Interviewer: What is the target?

Designer: An Escherichia coli protein involved in colanic acid production, possibly just one domain of it. Our binder, an antibody Fv, meets a charged helical face, neighbouring strands and the N-terminal segment. All structures and binding verdicts here come from computation, not measurement.

Interviewer: The target sequence is MSNLDSGQLRPAGTVSATGASNLSDLEDKLAEKAREQGAKGYVINSAGGNDQMFGTATIYQITPPT

The starting binder is VH: QVQLQESGPGLVKPSETLSLTCTVSGGSISSGTDYWGWIRQPPGKGLEWIGSISYRGSTEYNPSLKSRVTISVDTSKNQFSLKMNSMTAADTAVYYCAREIVESDSRGIFFFPDAFDYWGQGTLVTVSS VL: QSALTQPPSVSGAPGQRVAISCTGSSANIGAGDYVHWYQQLPRTAPKLLIYGNSNRPSGVPDRFSGSQSGTSASLVITGLQPEDEADYFCQSFDDSLKAEVFGTGTKVTVL

Predicted structure:
Amino acid sequence: MSNLDSGQLRPAGTVSATGASNLSDLEDKLAEKAREQGAKGYVINSAGGNDQMFGTATIYQITPPT
Amino acid sequence: QVQLQESGPGLVKPSETLSLTCTVSGGSISSGTDYWGWIRQPPGKGLEWIGSISYRGSTEYNPSLKSRVTISVDTSKNQFSLKMNSMTAADTAVYYCAREIVESDSRGIFFFPDAFDYWGQGTLVTVSS
Amino acid sequence: QSALTQPPSVSGAPGQRVAISCTGSSANIGAGDYVHWYQQLPRTAPKLLIYGNSNRPSGVPDRFSGSQSGTSASLVITGLQPEDEADYFCQSFDDSLKAEVFGTGTKVTVL
């Protein structure tokens, strides 16, 4: 099973990355920026460019119990 | 199929520095968003996370050990390494390297579950005077 | 005190059901941090058994299942087999310690 229980995750901001050599490199950069912010998840919003790729991701945090 | 292998000395004198290397085969540490971790287990006891590193060099350390631990990566050799300063008898343990997984759901959200799916066989490090 | 506490041992006869609790706090399991489970056979490395509370990696039998509720988690083994005799550890991230933490461990004995 590849799906995790994600119902407790909320959007908690955006990170960006530039200067990526390809899409995989951009994805790795965005994942690292998300993790550096303590995010528990992320989804890539945008990706552009060719040899100098750039993009953004929405980061997610766990929602504390109310 | 990813495989991990620890290497380094099995005996370290008190106050000296432990240096271990994990060699990854069957896959590249520079592909994907995986983190690569070190975990230790004193004989007959439980597991303790030491720290993790991405192939780009981004590190996370257990704060209880951070002052004396350095994790590094060498992507050209497909390896990552652990240095731990000021070793004492309390640091005697089996040291494991392992891969942290990243997962995605049906919505395309990537998660950092912090689970370790592939482990090395472990190497016993004894600290003795 | 360990952040994740497990019973030291549980036992069952072949074919029976055993459950292993992992008791955490509001700083880890209760904060929504995922729970993972590892099986460690004697003198071997841990093997990932359950991740993200309830997901089984490929190759893990469906007689192993995990669940989470409140500040605790549970690993259930149904149809207990002799080869299930091992140590079992839970794992979660602790937001206060800023660290991955492993449970105290449970030895499963097959009678």

How does it sit?

Designer: Numbering runs sequentially along each chain; binder residues are marked VH or VL, and unmarked ones are the target's. CDR-H1 and CDR-H2 face the helix around D28, E32 and R35. CDR-H3 reaches L9, K40 and Y42, while VL lies near N3 and L4.

Interviewer: The first step is VH S30G/VL Y34H. The CDR-H1 serine has no steady contact; the CDR-L1 tyrosine touches L4 and hydrogen-bonds to D5's backbone. What happens to predicted affinity?

Designer: It stays about level, so we keep the start. Histidine retains L4 without the hydrogen bond, suggesting that bond is dispensable here. Glycine makes no steady contact either.

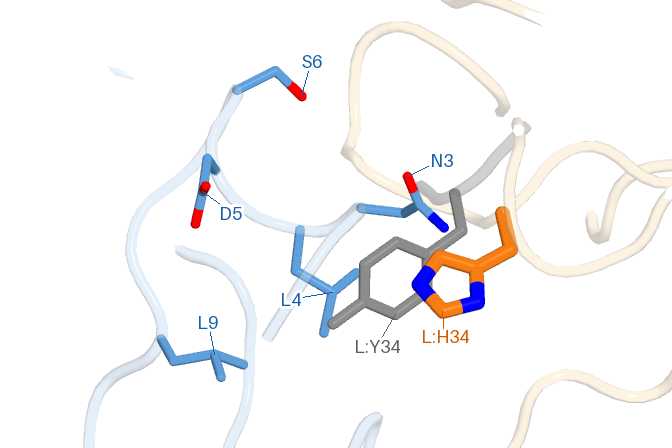
VL Y34H near L4 and D5, with the old side chain gray, the new orange and target residues blue. In every panel, a dashed line is a polar contact in that particular model; some don't hold up in repeat predictions, and the text doesn't count them.

Interviewer: In CDR-H3, VH I109 touches Y60; in CDR-L2, VL N55 bonds to N3's backbone. Predicted gain, loss or no change from VH I109F/VL N55Y?

Designer: Gain, and both swaps carry forward. Phenylalanine spreads across S6, L9, G41 and Y60, while tyrosine rests against N3 and L4. The rings probably bury more surface, though I can't divide the credit.

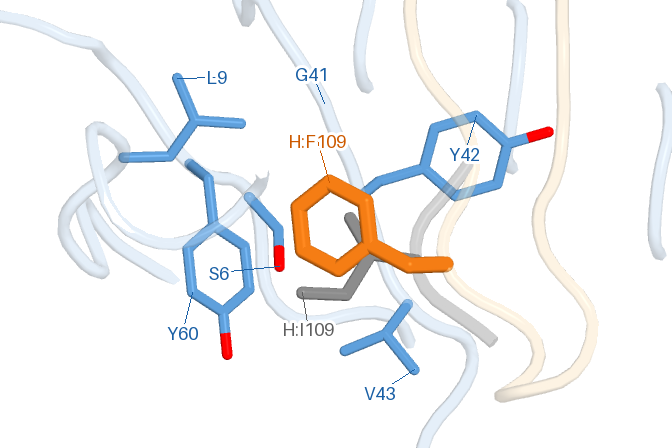
VH I109F among S6, L9, G41 and Y60.

Interviewer: In this model, CDR-L1's VL A31 grazes I62 and T63, and VL Y34 leans on I62. Is VL A31G/Y34G bad news for predicted binding?

Designer: Yes, so it's dropped. The glycines only brush I62 and N3, and VH E103 loses its hydrogen bond to S2. Removing both side chains may loosen the loop.

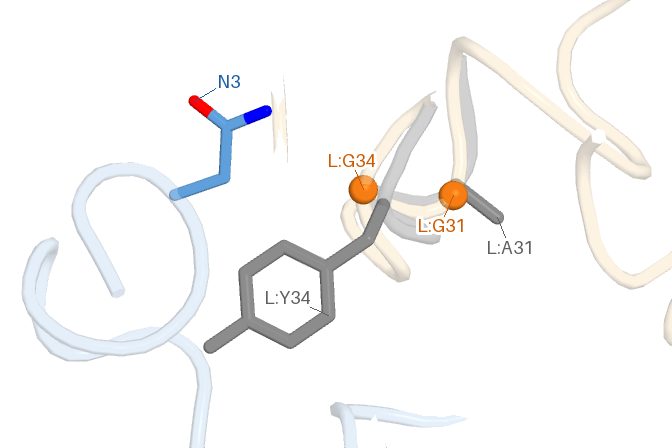
VL A31G/Y34G near N3, with the old binder laid onto the new pose.

Interviewer: Within CDR-H3, VH E103 bonds to S2 and VH G108 skims Y42 and V43. How does VH E103M/G108D alter the modelled interaction?

Designer: It diminishes it. Methionine hardly reaches S2, and aspartate gains nothing. The lost bond may matter, or aspartate may strain a loop suited to glycine.

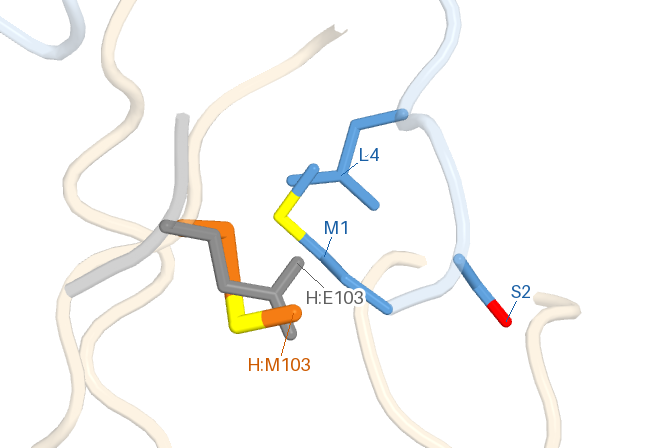
VH E103M beside M1, S2 and L4.

Interviewer: VH E60, in CDR-H2, salt-bridges R35. VH F112, in CDR-H3, contacts A34, R35, K40 and Y42, bonding backbone to backbone with K40. After VH E60Y/F112N, does predicted binding go down?

Designer: It does, and no reliable pose emerges, so I can't describe new contacts. Removing a charge partner and a large ring together plausibly undermines the hold around R35.

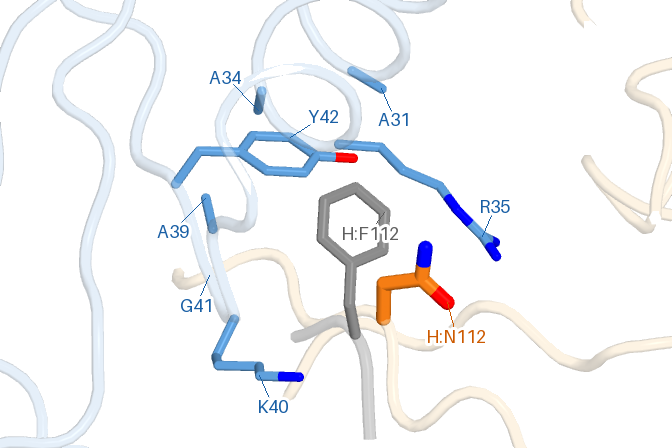
VH F112N with A34, R35, K40 and Y42.

Interviewer: CDR-H1's VH T33 grazes D28 and A31, framework residue VL Y51 touches L4, and VL Y55 covers N3 and L4. Is VH T33D/VL Y51M/VL Y55S predicted to harm or help?

Designer: To harm. Aspartate bonds to Y42 but sits near the similarly charged D28. Methionine keeps L4, whereas serine retains only N3. Repulsion and thinner packing could both contribute.

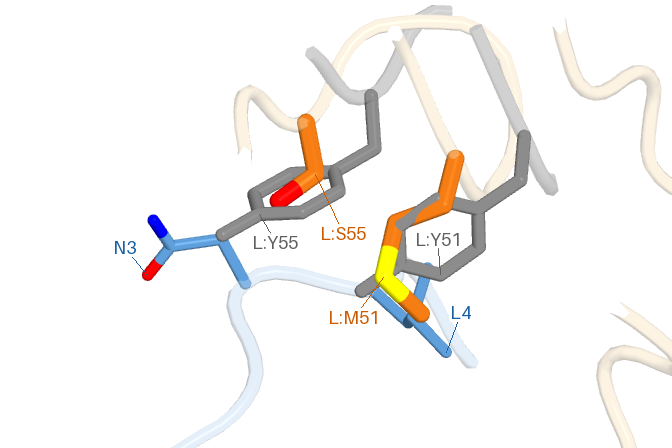
VL Y51M/Y55S beside N3 and L4.

Interviewer: CDR-H2's VH S58 touches E32, and CDR-H3's VH E100 salt-bridges R35. What does VH S58R/E100D do to predicted affinity?

Designer: Raises it, giving a new running best. The shorter aspartate keeps the bridge, and arginine reaches E36. That acidic neighbour may offset arginine's closeness to the positive R35, though neither swap is tested alone.

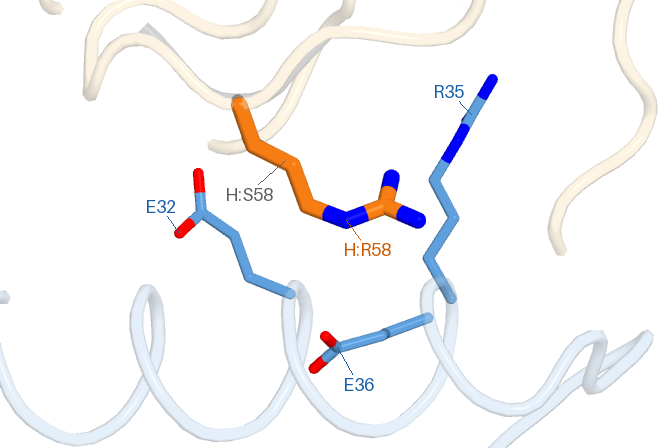
VH S58R near E32, R35 and E36.

Interviewer: VH R56, in CDR-H2, bridges D25 and E32 but lies near the positive K29. Expected gain or loss from VH R56E?

Designer: Loss, so arginine stays. Glutamate pairs with K29 but gives up both acidic partners, and VH Y55 loses its bond to D28. This mostly acidic patch apparently prefers a positive charge.

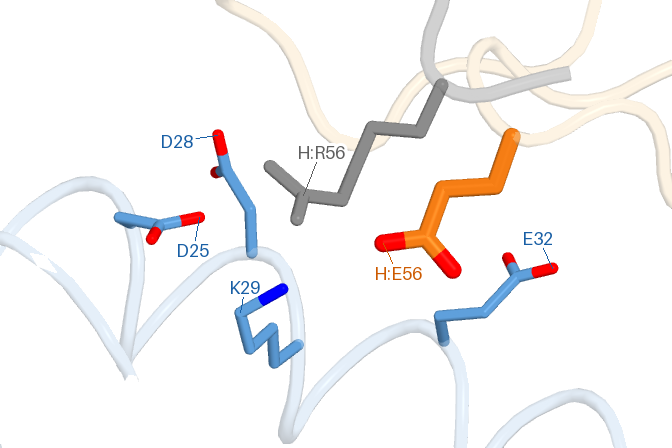
VH R56E among D25, D28, K29 and E32.

Interviewer: VL Y34 now only skims L4, D5 and L9. Is VL Y34W good or bad news for modelled binding?

Designer: Good news, and it's carried forward. Tryptophan settles against L4 and K40; its larger ring probably fills space that tyrosine leaves open.

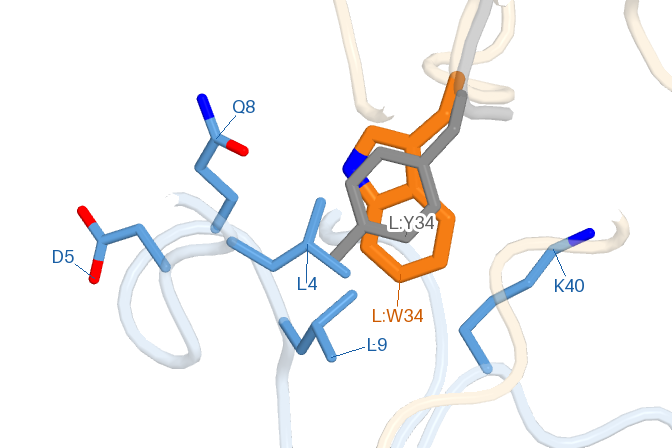
VL Y34W near L4, L9 and K40.

Interviewer: VH R56 bridges D25 and E32, VH R58 now bridges E36, and VH F112 lies against A34, R35, K40 and Y42. How does VH R56S/R58S/F112R change the predicted interaction?

Designer: It weakens it greatly. The serines lose those bridges, leaving a hydrogen bond from VH S56 to E32. VH R112 keeps the backbone bond to K40, but loses A34 and Y42 and brings positive charge beside R35. Charge matching likely suffers in both places.

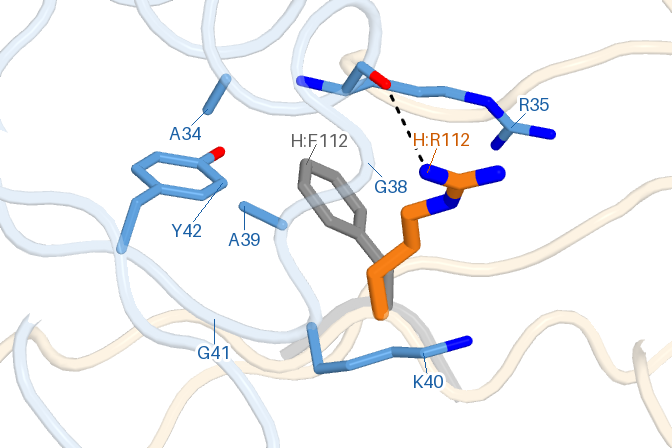
VH F112R among A34, R35, K40 and Y42.

Interviewer: VH R56 has its acidic partners, and VL W34 rests on L4 and K40. With VH R56N/VL W34L, does predicted binding fall?

Designer: Yes, steeply. Asparagine just brushes E32, and leucine just brushes Q8. New bridges elsewhere, including VH R58 to E32, apparently can't compensate for disengaging both positions.

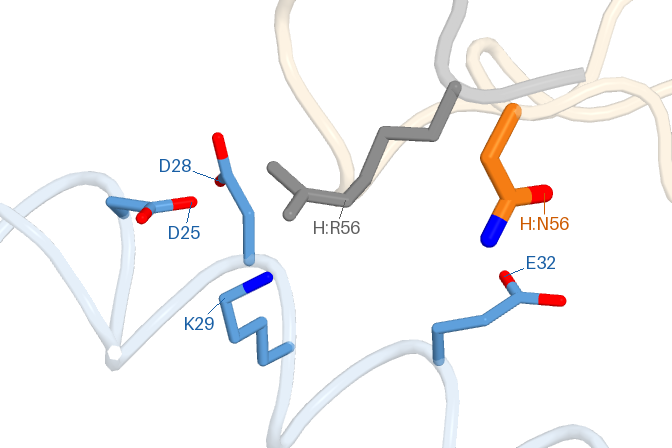
VH R56N near D25, K29 and E32.

Interviewer: VL W34 still touches L4 and K40; VH A115 in CDR-H3 and VL K98 in CDR-L3 have no steady contacts. Is VH A115V/VL W34D/VL K98N expected to be harmful or helpful?

Designer: Helpful; all three join the running best. Aspartate hydrogen-bonds to S2 and N3's backbone, VL G32 also bonds to N3, and VH D114 switches from R35 to K40. This polar network may secure the N-terminus. The other two swaps make no steady contacts but could act indirectly.

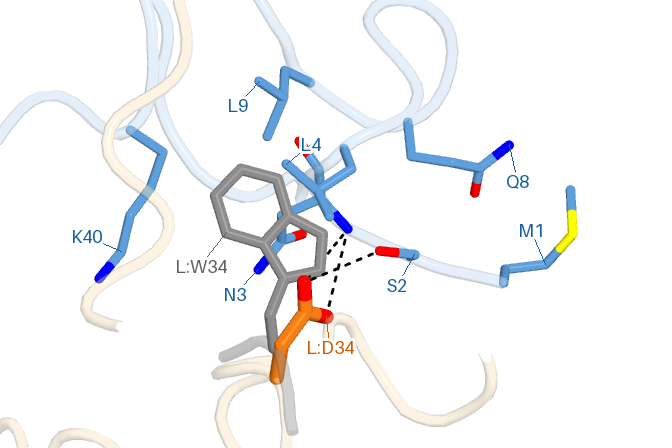
VL W34D near S2, N3, L4 and K40.

Interviewer: In CDR-H2, VH Y55 lies against D28 and hydrogen-bonds to it. In CDR-L2, VL G52's backbone bonds to S2. Predicted gain or loss from VH Y55K/VL G52S?

Designer: A large loss. Lysine salt-bridges D28, but VH T33 comes away from D28 and A31. Serine loses S2 and merely grazes M1. A new charge pair seemingly can't replace the close fit of the ring, the glycine or both.

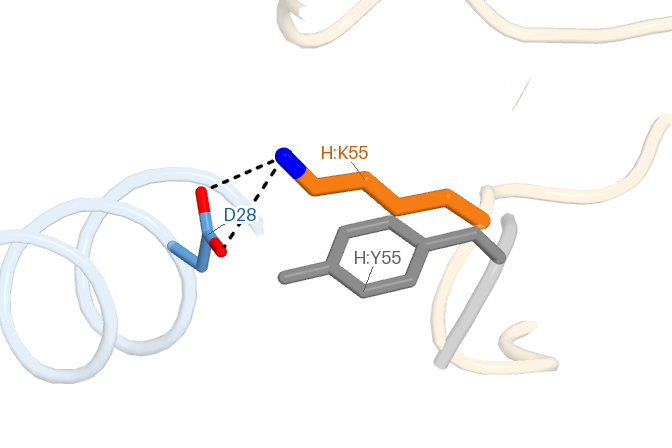
VH Y55K beside D28.

Interviewer: CDR-H1's VH Y35 rests against R35. CDR-H3's VH F110 touches Y42, and their backbones hydrogen-bond. What kind of news is VH Y35N/F110P for predicted binding?

Designer: Very bad, with no trustworthy pose. Proline lacks a backbone NH and restricts the loop, so it may disrupt the pairing with Y42. Losing two aromatic rings could also matter.

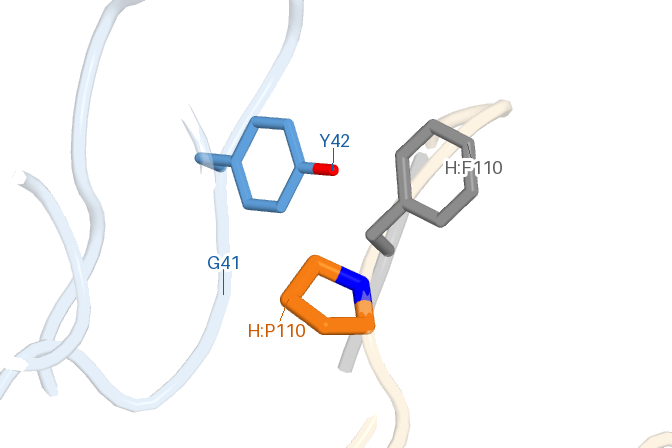
VH F110P with G41 and Y42.

Interviewer: VH F109 covers S6, L9, G41, V43 and Y60. VL D33 bridges K40, and VL D34 holds S2 and N3. How does VH F109I/VL D33N/VL D34Y affect the modelled interaction?

Designer: It diminishes it sharply, and the pose shifts. Isoleucine keeps most partners, asparagine offers K40 only a hydrogen bond, and tyrosine moves to L4, D5 and I62. VH T33 and VH Y35 lose their helix contacts. Weakened CDR-L1 anchoring may let the binder slide, but no swap is isolated.

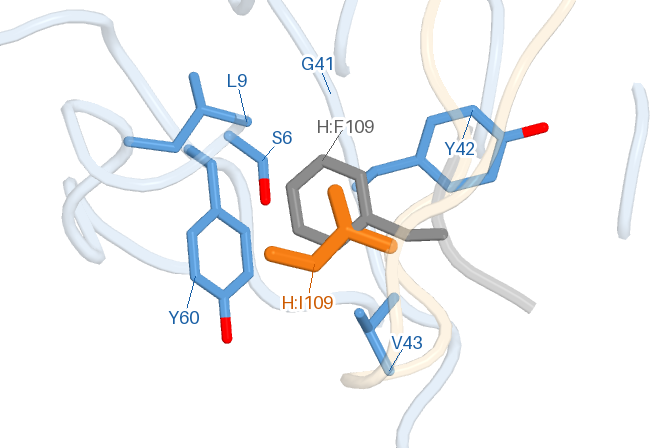
VH F109I among S6, L9, V43 and Y60.

Interviewer: VH Y55 holds D28, and VH R56 bridges D25 and E32. After VH Y55V/R56G, is binding predicted to drop?

Designer: Yes, so it's discarded. Valine scarcely reaches D28 or E32, and glycine offers just a backbone bond to E32. Both are probably too short to replace the original contacts.

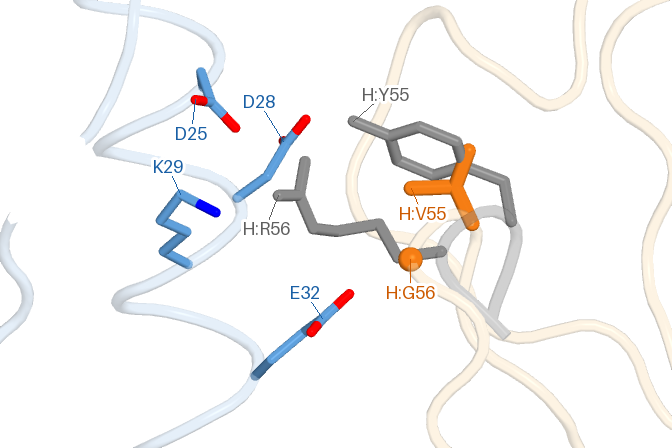
VH Y55V/R56G near D25, D28, K29 and E32.

Interviewer: Which design is best overall?

Designer: The one from step twelve, carrying VH S58R/E100D/I109F/A115V and VL Y34D/N55Y/K98N. It has a confident modelled interface and is predicted to bind far better than the start.

Its sequence is VH: QVQLQESGPGLVKPSETLSLTCTVSGGSISSGTDYWGWIRQPPGKGLEWIGSISYRGRTEYNPSLKSRVTISVDTSKNQFSLKMNSMTAADTAVYYCARDIVESDSRGFFFFPDVFDYWGQGTLVTVSS VL: QSALTQPPSVSGAPGQRVAISCTGSSANIGAGDDVHWYQQLPRTAPKLLIYGNSYRPSGVPDRFSGSQSGTSASLVITGLQPEDEADYFCQSFDDSLNAEVFGTGTKVTVL

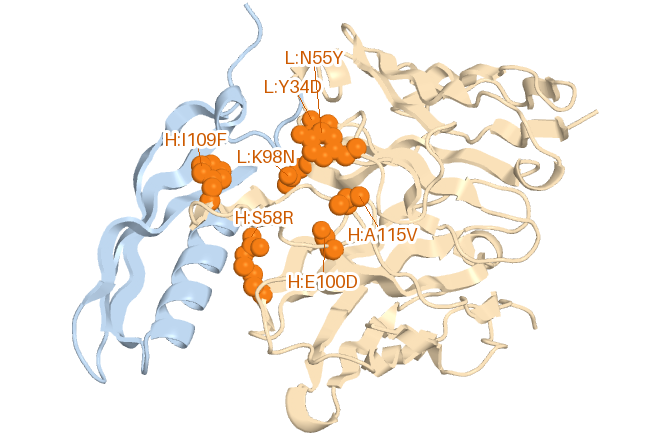
The final complex, target pale blue and binder pale orange, with side chains that differ from the start as orange spheres.

Interviewer: What does this target want from a binder?

Designer: Along the helix, the predictions favor matched charges: arginines at VH 56 and VH 58 for D25, E32 and E36, and acids at VH 60 and VH 100 for R35. Tyrosines at VH 35 and VH 55 add close packing.

Across the strands and nearby N-terminal residues, they favor phenylalanines at VH 109 through VH 112, with backbone bonds to K40 and Y42, and acids at VL 33 and VH 114 for K40. Around L4 they favor tyrosines at VL 51 and VL 55, with glycine at VL 52. VL 34 has two options: tryptophan for packing or, in the best combination, aspartate for hydrogen bonds.

They disfavor removing VH R56's positive charge. On the less certain evidence of combined swaps, they also disfavor an acid at VH 33, proline at VH 110, and replacing the rings at VH 55 or VH 112.